The target is adenosine 5'-monophosphoramidase hnt1 from Schizosaccharomyces pombe.

Target sequence: MSCIFCKIVKGDIPCVKLAETALSLAFLDIAPTSKGHALVIPKEHAAKMHELSDESCADILPLVKKVTKAIGPENYNVLQNNGRIAHQFVDHVHFHIIPKPNEEYGLGVGWPSYPISPEEIKALGEEISSKIK

Starting antibody Fv, with heavy (HC) and light (LC) chains each numbered sequentially: VH: QVQLVQSGAEVKKPGSSVKVSCKASGGSFRNSIISWVRQAPGQGLEYLGYIIPNLGKTNYNEKFKGRVTITADKSTSTAYMELSSLRSEDTAVYYCARERRPISLFSPSDMVWGQGTMVTVSS VL: DVVMTQSPLSLPVTLGQPASISCRSSQSLLYAGVMDMLNWFQQRPGQSPRRLIYKASYRDSGVPDRFSGSGSGTDFTLKISRVEAEDVGVYYCMQDVQGPYTFGQGTKLEIK

Modelled complex:
């Protein structure tokens, strides 16, 4: 199946465009979770955020910020999912801006705490930090 | 995972009403779309309507206008479908189905079905 | 109402062979020019229906990858790449682009 977001970037599929840079595109979700629910995507096709070029990554969050300010929510989530079990549907990096105006609309939250001791957290921190770079 | 358990089989006379329950467990009931579908013996599937419990929003198939009422009780995670003015052609298995409300048009969903409730309408 | 027409209505298949079911709608299922809102369901004998495919081509949770959906607009296809004994049952397409949501008449898949 061809990528629906690549088609939107090319103009083959319509969208309600909000903003565009050389590397990124912002548009409204047309089945929103709350009023003002928007998407910001890189034009570069990459399935997961860590596969995206540094240039595309650097361009996205400033655009997310600009679009969020224009939408104007007091409370909101910015959500980017990677992988099917993490609720990614389209294998093209996309950032949701989801206003949370009240308990009925917007992103619902609720997940269990992970059982881990302070000692295990410290050891995990050392392991992960040793692998950065 | 979400599981849906429906109330038991019912035998009804024409002109009466039936109310079928659908209890959800193992998941967020409030972030659901609960649909009702029926299947007459030997026939295909027919959509009745849905409810979004968190919003209290319903949608009904106009074919059943005025006869079907879909409600939900968030505190017990239970949806209900009531069909009034029963006729013999309402004899069917009634199913509820739960779909996770997608976050967006571009977000995944999943669907589970109840076991079905046989409603027999006979004089 | 959107009329959903399936073909064939009866589909005998040899175990291990591919199967293909067609669904046509009386009007486009393309929501806002973006997404085809077509679903496929399987109902095994004596069981509740199970959704296989939604949005024309996306498999629901836990559905084997031998099931695939394709098509757009008014013409859609469900394919089973290699039929297994557990695939016996009735298959329905359904549109959820506009109310009332409507099903096709069903395709009975049998092992011959």
């Amino acid at each position: 199946m061809s990528c629906i977001f690549c088609k939107i970037v090319k103009g083959d599929i319509p969208c309600v465009k909000l903003a565009e840079t050389a590397l990124s595109l912002a548009f409204l979700d047309i089945a929103p979770t709350s009023k003002g629910h928007a998407l910001v995507i890189p034009k570069e096709h990459a399935a997961k955020m860590h596969e995206l070029s540094d240039e595309s990554c650097a361009d996205i969050l400033p655009l997310v910020k600009k679009v969020t300010k224009a939408i104007g929510p007091e409370n909101y989530n910015v959500l980017q999912n990677n992988g099917r079990i993490a609720h990614q549907f389209v294998d093209h990096v996309h950032f949701h801006i989801i206003p949370k105006p009240n308990e009925e609309y917007g992103l619902g939250v609720g997940w269990p705490s992970y059982p881990i001791s302070p000692e295990e957290i410290k050891a995990l921190g050392e392991e992960i930090s040793s692998k950065i770079k | 995972q979400v599981q849906l358990v429906q109330s038991g089989a019912e035998v009804k006379k024409p002109g009466s009403s039936v109310k079928v329950s659908c209890k959800a467990s193992g998941g967020s009931f409030r972030n659901s779309i609960i649909s009702w579908v029926r299947q007459a013996p030997g026939q295909g599937l027919e959509y009745l309507g849905y409810i979004i419990p968190n919003l209290g929003k319903t949608n009904y198939n106009e074919k059943f206008k005025g006869r079907v009422t879909i409600t939900a009780d968030k505190s017990t995670s239970t949806a209900y479908m009531e069909l009034s003015s029963l006729r013999s052609e309402d004899t069917a298995v009634y199913y509820c189905a739960r779909e996770r409300r997608p976050i967006s048009l571009f977000s995944p969903s999943d669907m589970v079905w109840g076991q079905g409730t046989m409603v027999t309408v006979s004089s | 109402d959107v009329v959903m027409t399936q073909s064939p209505l009866s589909l005998p298949v040899t175990l291990g062979q591919p199967a293909s079911i067609s669904c046509r709608s009386s009007q486009s299922l393309l929501y806002a020019g973006v997404m085809d809102m077509l679903n496929w369901f399987q109902q095994r004998p004596g069981q509740s229906p199970r959704r296989l495919i939604y949005k024309a081509s996306y498999r629901d949770s836990g559905v084997p990858d031998r099931f695939s959906g394709s098509g757009s607009g008014t013409d859609f296809t469900l394919k089973i790449s290699r039929v297994e004994a557990e695939d016996v049952g009735v298959y329905y397409c359904m549109q959820d682009v506009q109310g009332p949501y409507t099903f096709g008449q069903g395709t009975k898949l049998e092992i011959k």

All structures and binding effects described here are computed predictions, not measurements.

With LC Y31N + K55D + S57L, the binder is predicted to associate far less readily than its parent, the starting Fv. In the parent, LC Y31 in CDR-L1 lies against target I30 and hydrogen-bonds to its backbone. In CDR-L2, LC K55 rests on target F89, while LC S57 has no stable partner. The variant cannot be placed reliably, so the loss cannot be traced to any one contact. The parent stays.

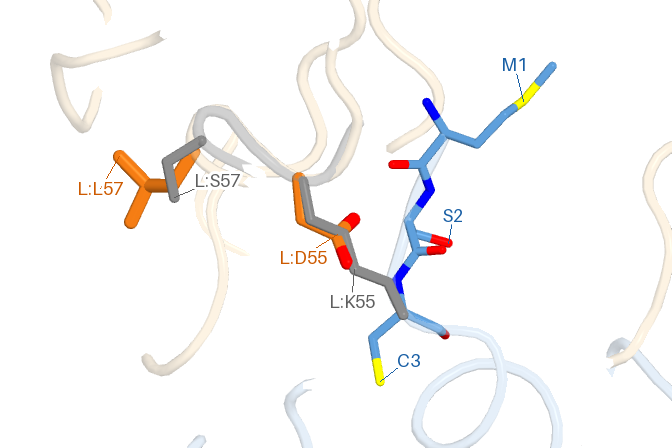
LC K55D + S57L near target M1, S2 and C3, with the parent overlaid on the new pose; old side chains are gray, new ones orange and target residues blue. Each close-up shows one of several predicted models, with close polar atoms joined by dashes; only those that persist from model to model count as bonds in the text.

HC L105Y, in CDR-H3, makes the design bind slightly better in the prediction. Like leucine, tyrosine sits against target I30 and A31 and forms a backbone hydrogen bond to D29. Elsewhere, LC V34 now reaches target I4 and LC M35 reaches target F89, so the ring may subtly reseat the binder. This design becomes the parent.

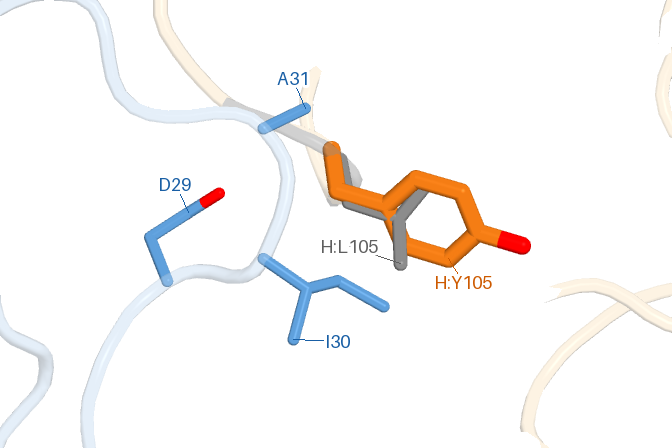
HC L105Y beside target D29, I30 and A31.

Consider HC L55P + HC P108G + LC A32L. Predicted affinity rises slightly. HC 55 in CDR-H2 shifts from target Y105 to E104. Glycine at HC 108 gives up proline's packing against target R84, H87, Q88 and F89, only grazing H87 and F89. LC L32 makes a fuller hydrophobic contact with target I30 than alanine does. Their contributions are not separable here, and all three carry forward.

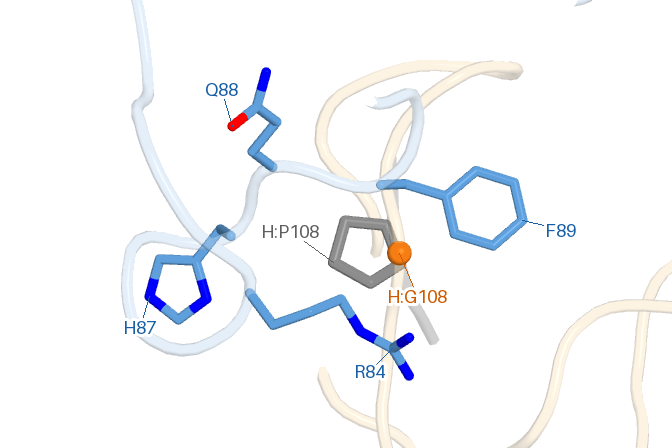
HC P108G with target R84, H87, Q88 and F89.

The predicted consequence of HC R100Q + HC I103Y + LC Y58I is weakened binding. HC Q100 keeps arginine's hydrogen bond to target H87. HC Y103 adds contacts with target L79, H96 and N81, and its backbone hydrogen bond moves from T33 to H37. LC I58 largely lets go of target F89, and LC Y31 loses its packing with target I30. These losses may outweigh the gains, which include a salt bridge from HC D110 to target R84. The edits are dropped.

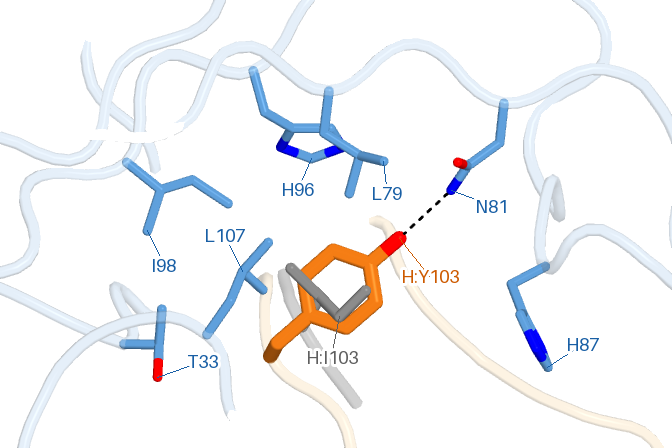
HC I103Y among target T33, L79, N81, H87, H96, I98 and L107.

The next design carries HC R100L + HC Y105L + LC M35I, and the computed outcome is a decline in binding. In the parent, HC R100 hydrogen-bonds to target H87, HC Y105 covers target I30 and A31, and LC M35 spans target I4 and F89. Leucine cannot supply a side-chain hydrogen bond, but with no trustworthy pose the cause remains open. The parent is unchanged.

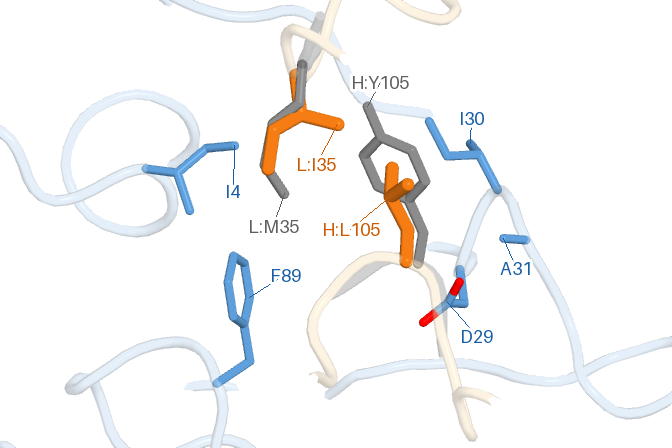
HC Y105L + LC M35I with target I4, D29, I30, A31 and F89.

A binder bearing HC S104H + HC F106Q + LC Y58T is expected to associate far less readily than the parent. Before the edits, HC S104 hydrogen-bonds to target D29, LC Y58 leans on target F89, and HC F106 sits among target I4, F5, I8, F27, L39 and V90. Polar glutamine plausibly suits that hydrophobic pocket poorly, although the new pose is uncertain and no edit is tested alone. None is kept.

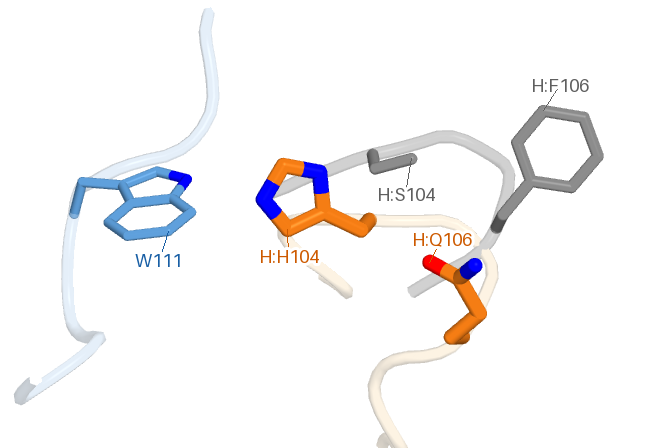
HC S104H + F106Q near target W111, with the parent overlaid on the new pose.

HC S107V makes the modelled binding worse. This CDR-H3 serine only brushes target H87, F89 and H96, whereas valine presses against target V90 and H94. HC R30 and HC I103 also gain contacts, while LC V34 loses target I13. The branched side chain may nudge the binder out of its better seating, but the contacts do not settle this. Serine stays.

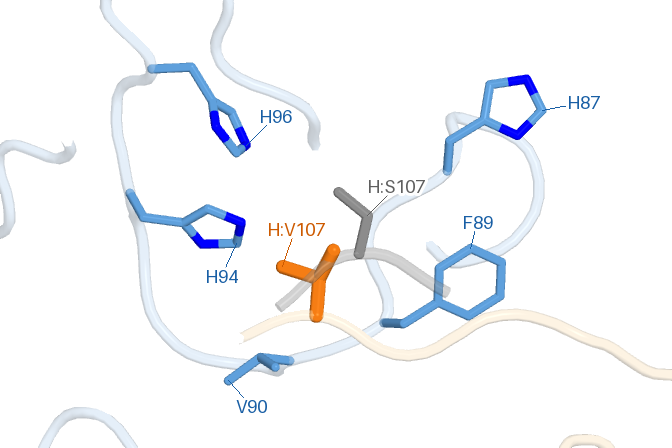
HC S107V with target H87, F89, V90, H94 and H96.

Consider LC M37Q + Y54Q + K55R. Relative to the parent, predicted affinity is greatly raised. LC 37 in CDR-L1 has no persistent target contact before or after. Framework position LC 54 and its neighbour LC 55 lie against target F89 in both designs. The contacts therefore do not explain the gain, and no single edit can be credited. All three pass into the new parent.

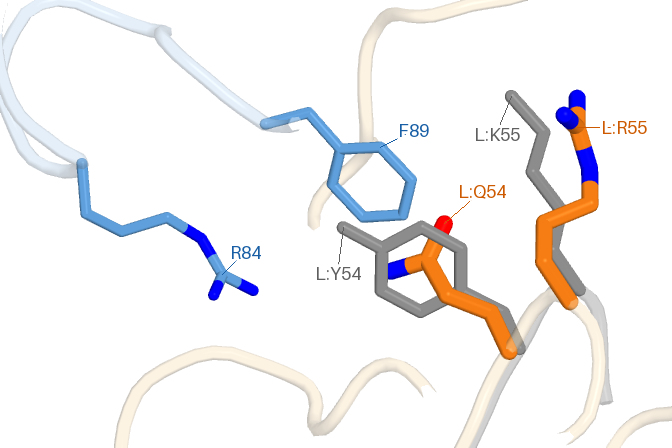
LC Y54Q + K55R beside target R84 and F89.

The consequence of LC L32A is roughly preserved binding in the prediction. Returning to alanine leaves only glancing contact with target P14 and I30, while HC R30 picks up hydrogen bonds to the backbone of target G108 and V109. Leucine's contact with target I30 seems either dispensable or offset by these gains. The parent keeps LC L32.

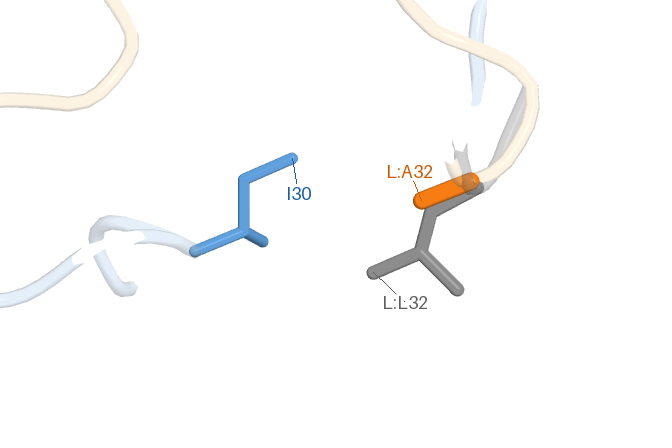
LC L32A next to target I30.

The binder is next edited to HC R100L + HC Y105F + LC Q54Y, and predicted binding declines steeply. HC 100 is marginal at target H87 either way, and HC F105 retains tyrosine's contacts despite lacking the hydroxyl. LC 54 and LC Y58 both come away from target F89. That is the visible change, but it need not be the cause when three edits arrive together. The parent stands.

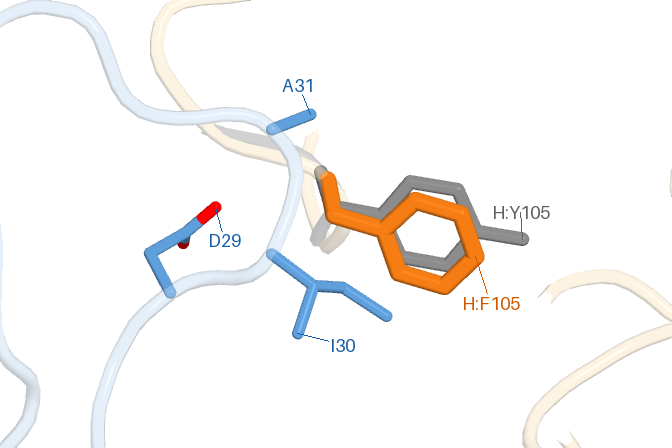
HC Y105F against target D29, I30 and A31.

The LC M35E variant is predicted to associate less readily than the parent. Glutamate still lies against target I4, and HC P55 and HC I103 even gain contacts. A likely cost is placing a carboxylate, which prefers water, against a hydrophobic side chain that methionine matches well. Methionine is retained.

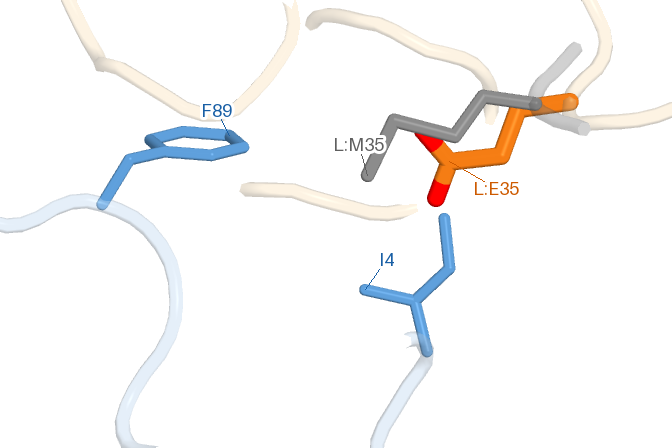
LC M35E with target I4 and F89.

HC Y105L + HC S107W + LC V34L makes the design bind far worse by computation, and no dependable pose emerges. In the parent, HC Y105 covers target I30 and A31, HC S107 skims target F89, and LC V34 nestles among target I4, I13 and I30. Tryptophan and the longer LC leucine could crowd the interface, and losing the tyrosine ring could also matter. The edits are discarded.

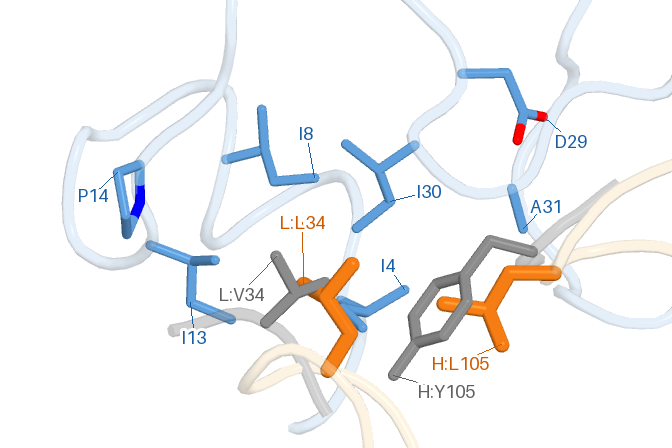
LC V34L + HC Y105L with target I4, I8, I13, P14, D29, I30 and A31.

Consider HC Y105L alone. Predicted affinity is sharply lowered. Leucine keeps the backbone hydrogen bond to target D29 and the contact with I30, but no longer covers A31. HC F106 also loses target F27, and LC Y31 loses target I30, suggesting that tyrosine helps position these residues. This penalty is much larger than the slight gain from introducing tyrosine, so its value appears to depend on the edits adopted since. Tyrosine stays.

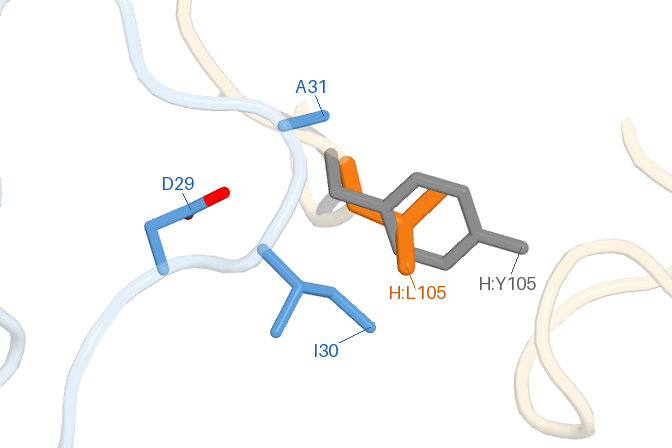
HC Y105L beside target D29, I30 and A31.

The computed consequence of LC Q54W is essentially unchanged binding. Tryptophan lacks glutamine's steady contact with target F89, and LC Y58 also loses that partner. The same losses occur with HC R100L + HC Y105F + LC Q54Y, so they probably do not account for that design's steep fall by themselves. The parent keeps glutamine.

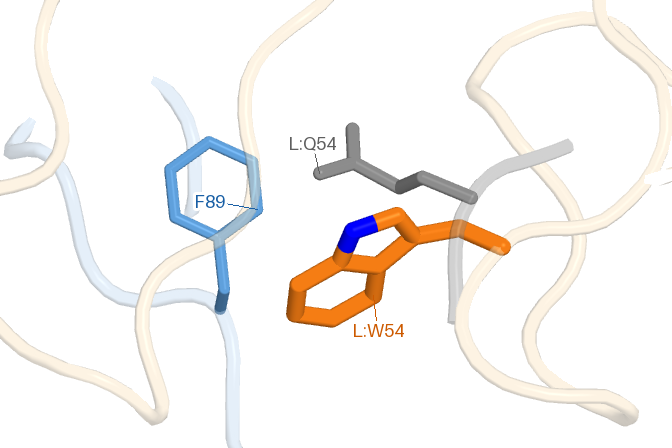
LC Q54W near target F89.

Another edit, HC I103S, brings a decline in predicted binding. Isoleucine rests against target L107 and makes a backbone hydrogen bond to target T33. Serine loses both and only skirts target A31, T33 and H37. Hydrophobic bulk probably holds this part of CDR-H3 in place, and a new hydrogen bond from HC R30 to the backbone of target E103 does not compensate. Isoleucine remains.

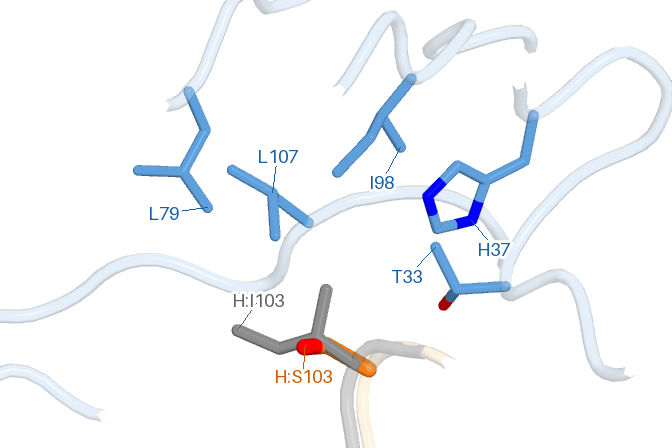
HC I103S with target T33, H37, L79, I98 and L107.

The best design overall combines HC L55P + L105Y + P108G with LC A32L + M37Q + Y54Q + K55R. It is predicted to bind far better than the starting Fv, and its interface is modelled with moderate confidence.

Final sequence: VH: QVQLVQSGAEVKKPGSSVKVSCKASGGSFRNSIISWVRQAPGQGLEYLGYIIPNPGKTNYNEKFKGRVTITADKSTSTAYMELSSLRSEDTAVYYCARERRPISYFSGSDMVWGQGTMVTVSS VL: DVVMTQSPLSLPVTLGQPASISCRSSQSLLYLGVMDQLNWFQQRPGQSPRRLIQRASYRDSGVPDRFSGSGSGTDFTLKISRVEAEDVGVYYCMQDVQGPYTFGQGTKLEIK

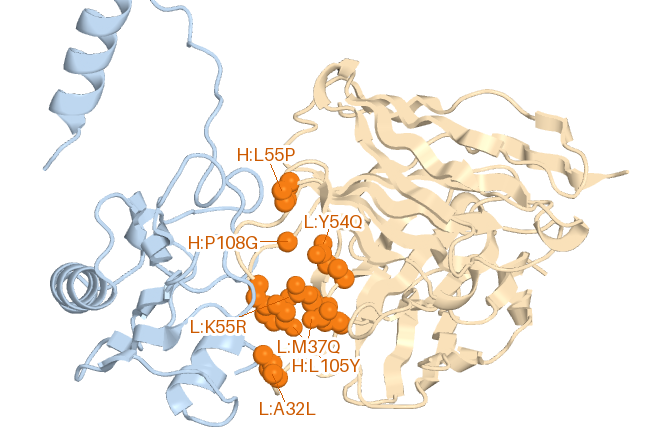
The whole final complex, with the target pale blue, the binder pale orange and side chains that differ from the start as orange spheres.

The predictions favor a binder built around HC 103 to 106. Single edits support a hydrophobic isoleucine over serine at HC 103, against target L107, and tyrosine over leucine at HC 105, across target I30 and A31. Modelled contacts, with less direct support, favor a small hydrogen-bonding residue at HC 104 for target D29 and phenylalanine at HC 106 for the pocket of target F5, I8, F27 and L39.

On the light chain, they favor nonpolar surface from LC Y31, V34 and M35 over target I4, I13 and I30. LC Q37, Q54 and R55 are favored as a set, with LC Q54, R55 and Y58 gathered around target F89, although LC 54 tolerates tryptophan and LC 32 tolerates alanine.

The predictions argue against a negative charge at LC 35, enlarging HC S107, and shrinking HC 103 or 105. Extra contacts alone are a poor guide, since several designs gain them and are still predicted to bind worse.